# Designing a minibinder against a Fictibacillus DUF1722 protein

The target was a DUF1722 domain-containing protein from Fictibacillus.

Target sequence: MVPRKKAEKQWAQQKYEVMAKSYRYYSSIRDRFREAKEEEDYAAILEELKELEQLPYTKKGFNNMAQHLWGYFKRGATQEEKDEFFERLENCSSLPDEFDKGEPAAEHLLSYIKKTLLASHPQPYLSQSSILK

Starting binder: MTLYEELIEAYENSDSLSTEELRETFKSIMSSHGKNISNYVQTPVDEMDKSEVRIAIAELILALE

Modelled complex:
């Protein structure tokens, strides 16, 4: 797979996981795609994504990511689903400033999105996102 | 052609299209297959630059594989 296509595919899968680490990283990579012109630029993006895999989530980044995912459901969700989503998001206020995937509050929210919201309101490419796998 | 095959073709041919042409191609493919594109993207397609449109198409290709 040529570097451009590989980078674009990997970003499509990982962008919400990157956002959960920091919105700054998310926006930086988005801007790098906008400015990329040569295979070398895409190879550099792939290296950055590899380095970012090693970083923990941040509480602020995870909150931003969760609200972006909510955007896919906001239009069709019931009031009960909205209340349940935001209750779980509020419980994430107790998360450490940096944490790994496995903290109960984060897992409860991600599980709710995956098992309840996606089941009732299918969004096929969210199901492919690494943050929900 | 299937939705998947049309998205692959648009993705592979995107360099020969302007940003506006790629936006319109993406919207046309989705509409012709009965898909409401707003259910598949967070950012309106008309606000996307070309790299964003390419990546949105790639996301759907992955979902259909």

None of these binders was made or tested, and all structures and binding effects are predictions.

## The loop and the middle of helix 3

The first mutant combined I8V and D49A. In the binder, Ile8 of helix 1 had no steady target contact, while Asp49 of the loop formed a salt bridge with target Arg34. The pair was predicted to improve binding and became the incumbent, the design on which later mutants were built. Ala49 still lay against Arg34 and Val8 stayed out of contact, so the bridge appeared dispensable, although neither replacement could be credited alone.

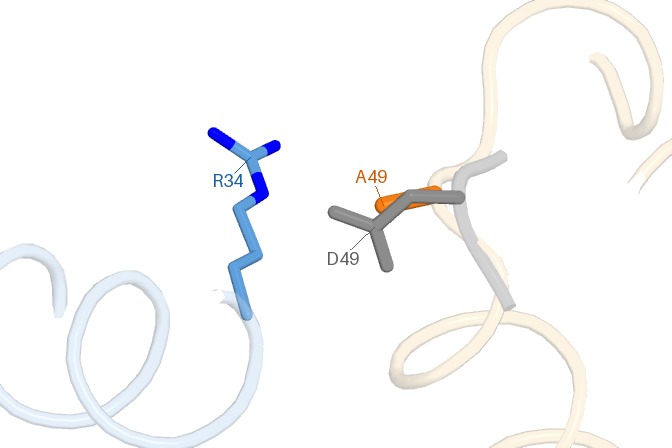
D49A beside target Arg34, with the old side chain in gray, the new one in orange and the target's residues in blue. Dashes in these pictures mark polar contacts in a single prediction; only those that persist from model to model count as bonds in the text.

Next came Y40L and A56F. Loop residue Tyr40 grazed target Tyr72 and Tyr125, and Ala56 in helix 3 had no lasting partner on the target. Predicted binding was weaker. Leu40 gained packing and a backbone hydrogen bond with Tyr125, and Phe56 made no steady contact, so the contacts did not explain the loss.

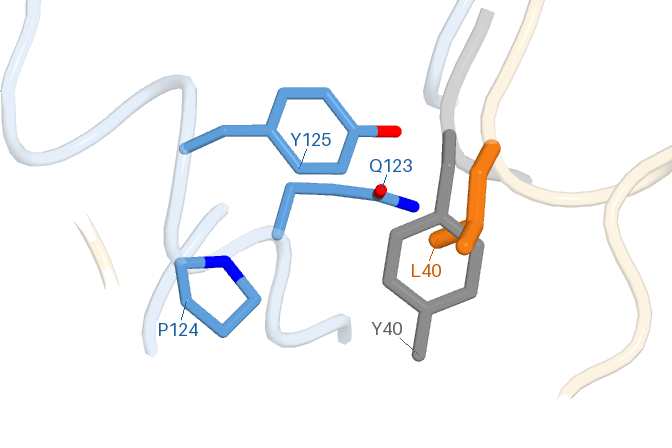
Y40L near target Gln123, Pro124 and Tyr125.

E59M replaced a helix 3 glutamate that touched target Ala12 and Tyr125 and paired with target Lys15. It was computed to be about neutral, and the incumbent stayed. Methionine kept the packing without the salt bridge, suggesting that this charge pair contributed little overall.

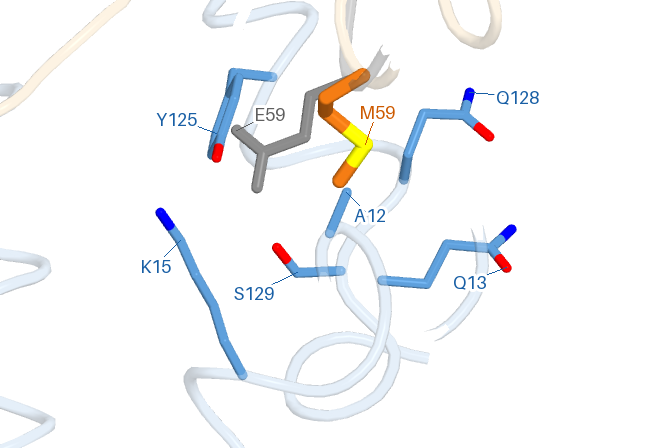
E59M among target Ala12, Gln13, Lys15 and Tyr125.

## Helix 1 and the loop near target Tyr72

D15E lengthened a helix 1 side chain that formed a salt bridge with target Arg4. The result was a predicted loss. The bridge survived, and binder Gln42 added packing against target His68, leaving no obvious cause. The longer side chain may have cost more to hold in place.

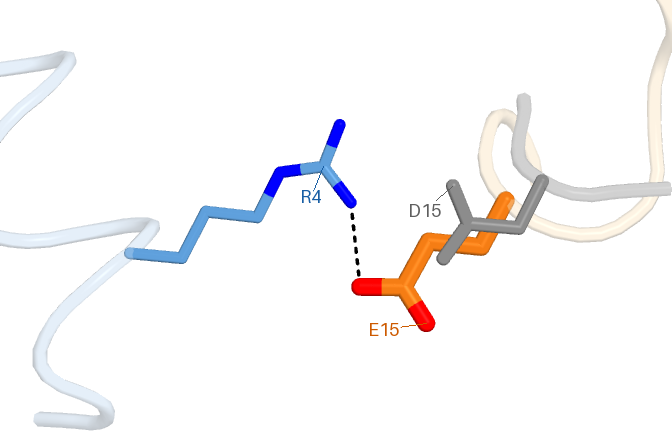
D15E beside target Arg4.

E12L and Q42G were made together. Glu12 in helix 1 paired with target Lys5, while Gln42 in the loop rested on target Gly71 and Tyr72 and hydrogen-bonded to the backbone of target His68. The mutant was computed to be strongly unfavorable. It could not be placed reliably on the target. Lost polar contacts or a loop loosened by glycine could have been responsible.

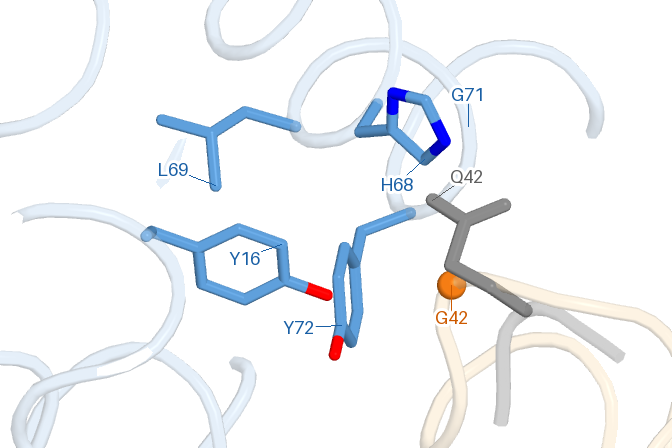
Q42G near target His68, Gly71 and Tyr72.

## Helix 3 and the loop leading into it

S51E put a glutamate where a serine of helix 3 sat against target Phe33. Predicted binding was far weaker, and no convincing bound arrangement emerged. A larger, charged side chain probably could not fit beside the aromatic ring while staying hydrated.

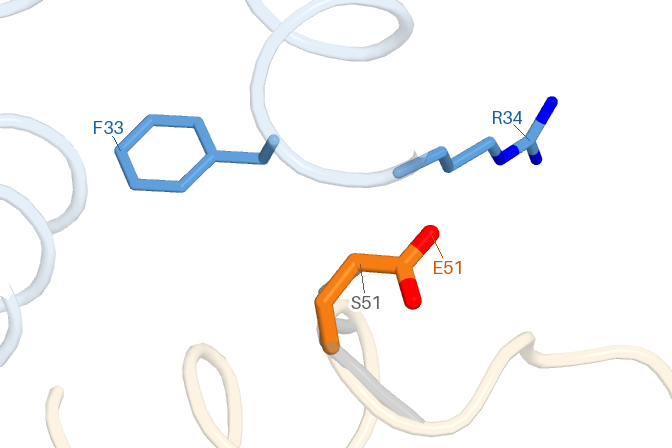
S51E beside target Phe33 and Arg34.

The next mutant carried A49D and V53A. Binder Ala49 touched target Arg34, whereas Val53 in helix 3 had no steady contact. A large predicted loss followed, even though Asp49 regained its salt bridge. Ala53 remained off the interface, but it may have weakened the binder's own packing, and its effect could not be separated from that of the aspartate.

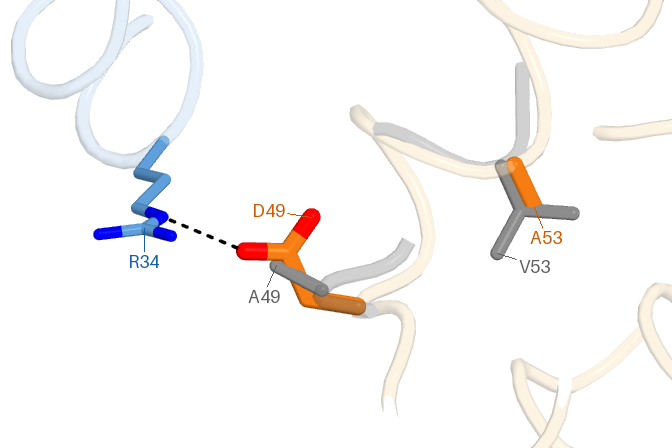
A49D and V53A, shown with target Arg34.

E12Q and I55A changed the binder's partner for target Lys5 and a helix 3 isoleucine nestled among target Glu8, Trp11, Ala12 and Phe33. Together they were predicted to impair binding severely. The modelled complex was too uncertain to assign contacts. Alanine would plausibly leave that largely nonpolar patch unfilled, though losing the charge of Glu12 may also have mattered.

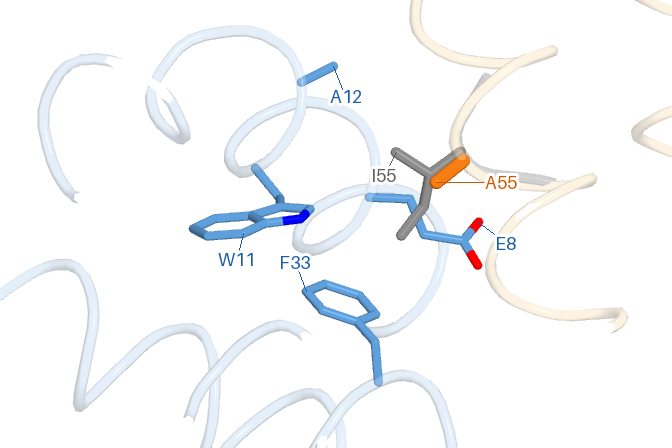
I55A among target Glu8, Trp11, Ala12 and Phe33.

Further along helix 3, L62A shortened a leucine that lay against target Lys9 and Gln13. This was predicted to be harmful. Ala62 only brushed target Gln128, so the leucine's reach was probably needed to cover the aliphatic parts of Lys9 and Gln13.

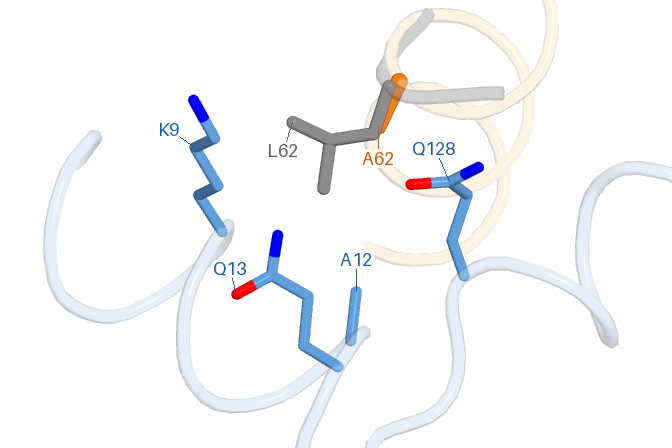
L62A near target Lys9, Gln13 and Gln128.

## The face toward target Arg4, Lys5 and Glu8

D15E returned, this time with R54K. Binder Asp15 paired with target Arg4, and Arg54 in helix 3 lay against that same arginine while bridging to target Glu8. The combination was computed to be unfavorable. Lys54 kept its bridge, but Glu15 lost its own and approached the like charge of Glu8. Binder Ile55 also parted from target Phe33, while binder Tyr40 gained a backbone hydrogen bond to target Tyr125. Since D15E alone had been a predicted loss, the lysine's role remained unclear.

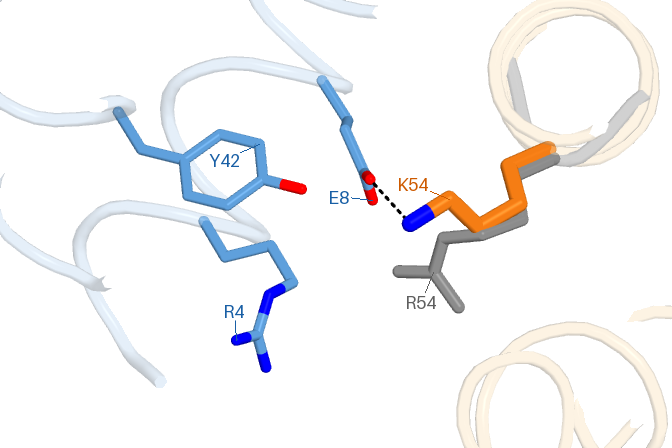
R54K beside target Arg4 and Glu8.

Y11E replaced a helix 1 tyrosine that leaned on target Lys5 and hydrogen-bonded to target Glu8. Predicted binding was much weaker. Glu11 formed a salt bridge with Lys5, and binder Tyr40 again bonded to target Tyr125, but the new carboxylate sat close to Glu8. Trading a hydrogen bond for repulsion likely outweighed those additions.

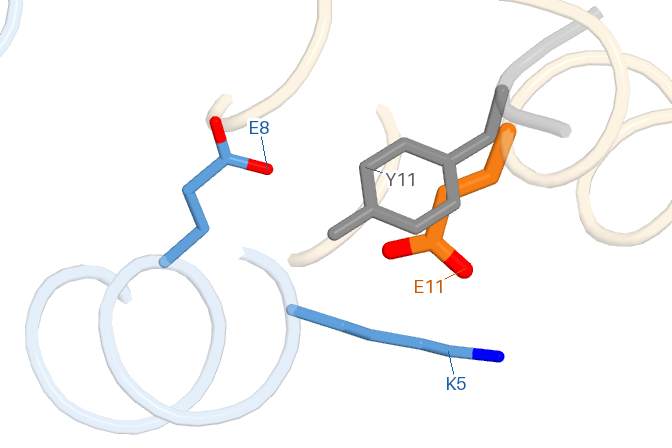
Y11E beside target Lys5 and Glu8.

## The contacts with target Arg34 and Lys15

A49Y placed an aromatic ring where the loop alanine met target Arg34. It was predicted to impair binding. Tyr49 touched the same arginine and found no further partner, so its bulk apparently brought no useful packing.

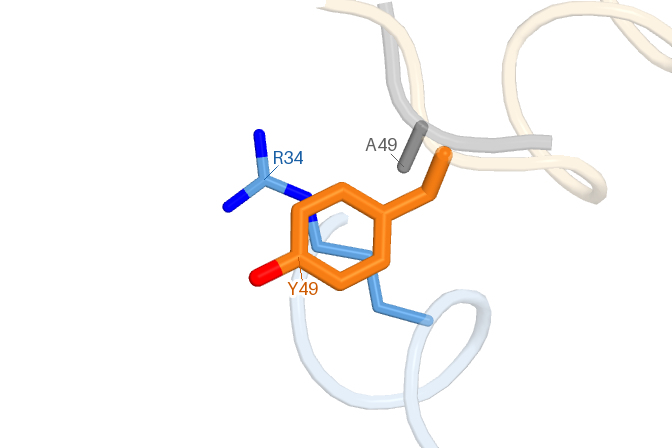
A49Y beside target Arg34.

E59A trimmed the helix 3 glutamate that contacted target Ala12, Lys15 and Tyr125. This gave a predicted gain, and the mutant became the incumbent. Ala59 retained only the contact with Tyr125. Because methionine had also removed the charge, without benefit, small size was the likelier advantage, perhaps through relief of crowding.

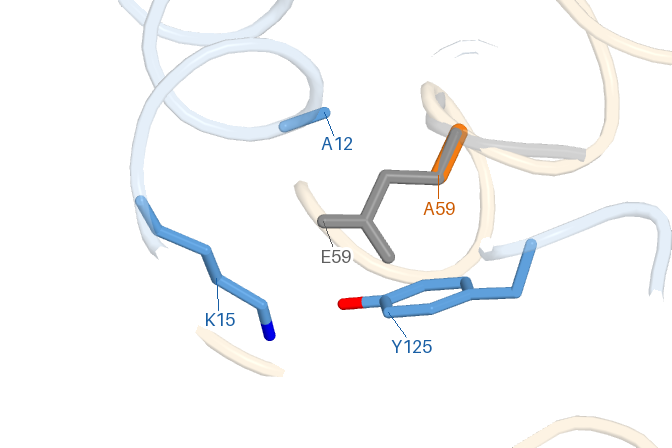
E59A among target Ala12, Lys15 and Tyr125.

## The loop near target Tyr125 and the flanking helices

Y11G and N39T altered the binder tyrosine that engaged target Lys5 and Glu8, along with a loop asparagine that skimmed target Arg75 and Gln123. The pair was predicted to be harmful. Gly11 scarcely reached target Arg4, and Thr39 only grazed Gln123. Binder Leu60 and Leu62 picked up contacts with target Pro124 and Gln128, respectively. Losing the ring and putting glycine in a helix were plausible costs, though neither was isolated.

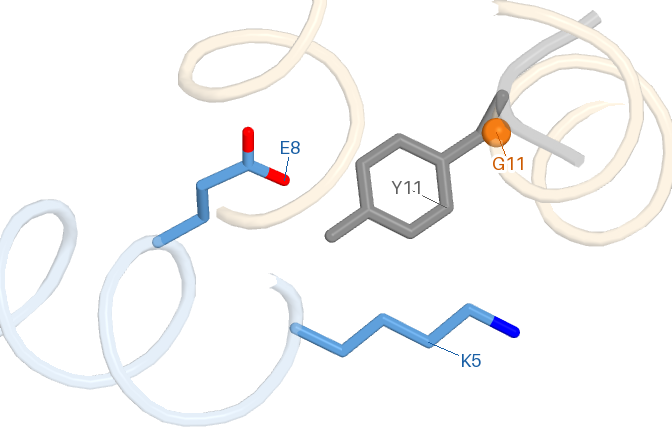
Y11G near target Lys5 and Glu8.

Q42R was paired with E52Y. Binder Gln42 contacted target His68, Gly71 and Tyr72, and Glu52 in helix 3 formed a salt bridge with target Arg34. The outcome was a predicted loss. Arg42 kept the packing but lost the hydrogen bond to His68 and came near target Lys74, while Tyr52 exchanged the bridge for a hydrogen bond to target Lys15. Either replacement could have worsened the match of charges.

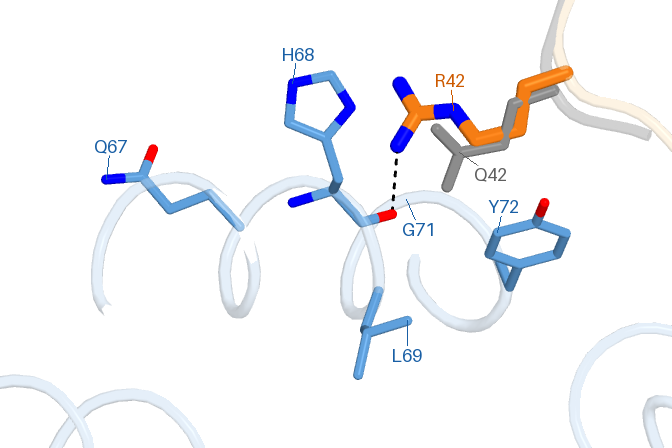
Q42R near target His68, Gly71 and Tyr72.

N39F and Y40E changed neighbors in the loop. Asn39 was in marginal contact with target Arg75 and Gln123, and Tyr40 now rested on target Pro124. The mutant was computed to be favorable and became the incumbent. Phe39 lay against target Tyr125 and made a backbone hydrogen bond to target Tyr72. Glu40 formed a salt bridge with target Lys15 and a hydrogen bond with Tyr125, while binder Leu60 and Leu62 added packing against target Pro124 and Gln128. The loop seemed to supply both a nonpolar cover for Tyr125 and a new partner for Lys15.

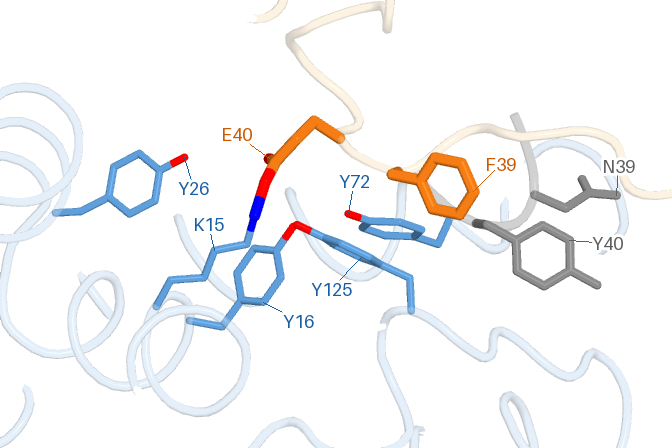
N39F and Y40E near target Lys15, Tyr72 and Tyr125, with the old binder laid onto the new pose.

E40Y restored the binder's tyrosine in place of the glutamate bonded to target Lys15 and Tyr125, keeping Phe39. Predicted binding was weaker. Tyr40 returned to target Pro124 and both polar links disappeared, although binder Ser38 gained a hydrogen bond to target Arg75. This indicated that Glu40 itself contributed, probably through those links.

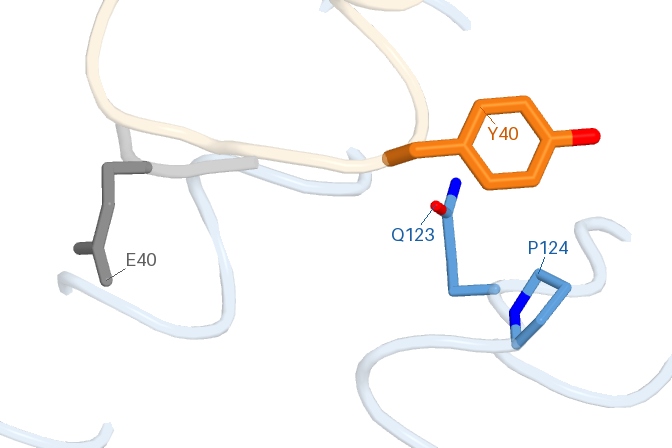
E40Y near target Gln123 and Pro124, with the old binder laid onto the new pose.

## The interface as a whole

The best design carried I8V, N39F, Y40E, D49A and E59A. Its predicted binding was far stronger than that of the starting binder, and its interface was modelled with confidence.

Final binder: MTLYEELVEAYENSDSLSTEELRETFKSIMSSHGKNISFEVQTPVDEMAKSEVRIAIAALILALE

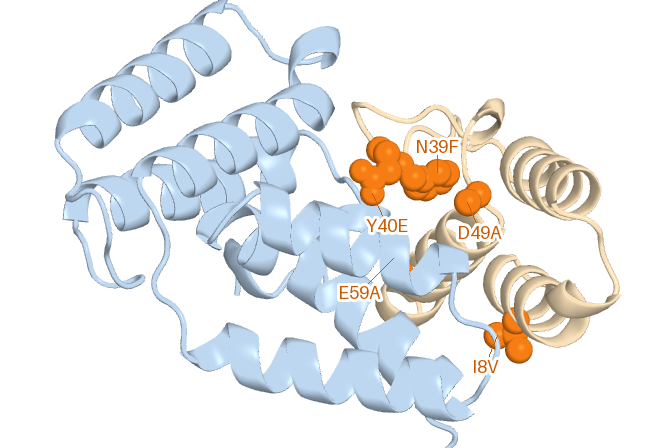
The final complex, with the target in pale blue, the binder in pale orange and the side chains that differ from the start as orange spheres.

The predictions favored a largely nonpolar face on binder helix 3, with Ile55 against target Trp11 and Phe33, Leu62 reaching target Lys9 and Gln13, and Leu60 and Ala63 on target Pro124. Around it, they favored keeping binder Tyr11, Glu12, Asp15 and Arg54 opposite target Arg4, Lys5 and Glu8, and binder Glu52 opposite target Arg34, although several of these were changed only in pairs. In the loop, they favored Glu40 for target Lys15 and Tyr125, accompanied by Phe39. Binder Val41 covered target Gly71 and Tyr72 in the final model, as Gln42 had earlier.

Small side chains were preferred at binder positions 49, 51 and 59. The predictions argued against glutamate at positions 11, 15 and 51, against shortening the large nonpolar residues of helix 3, and against assuming that every added salt bridge strengthens binding.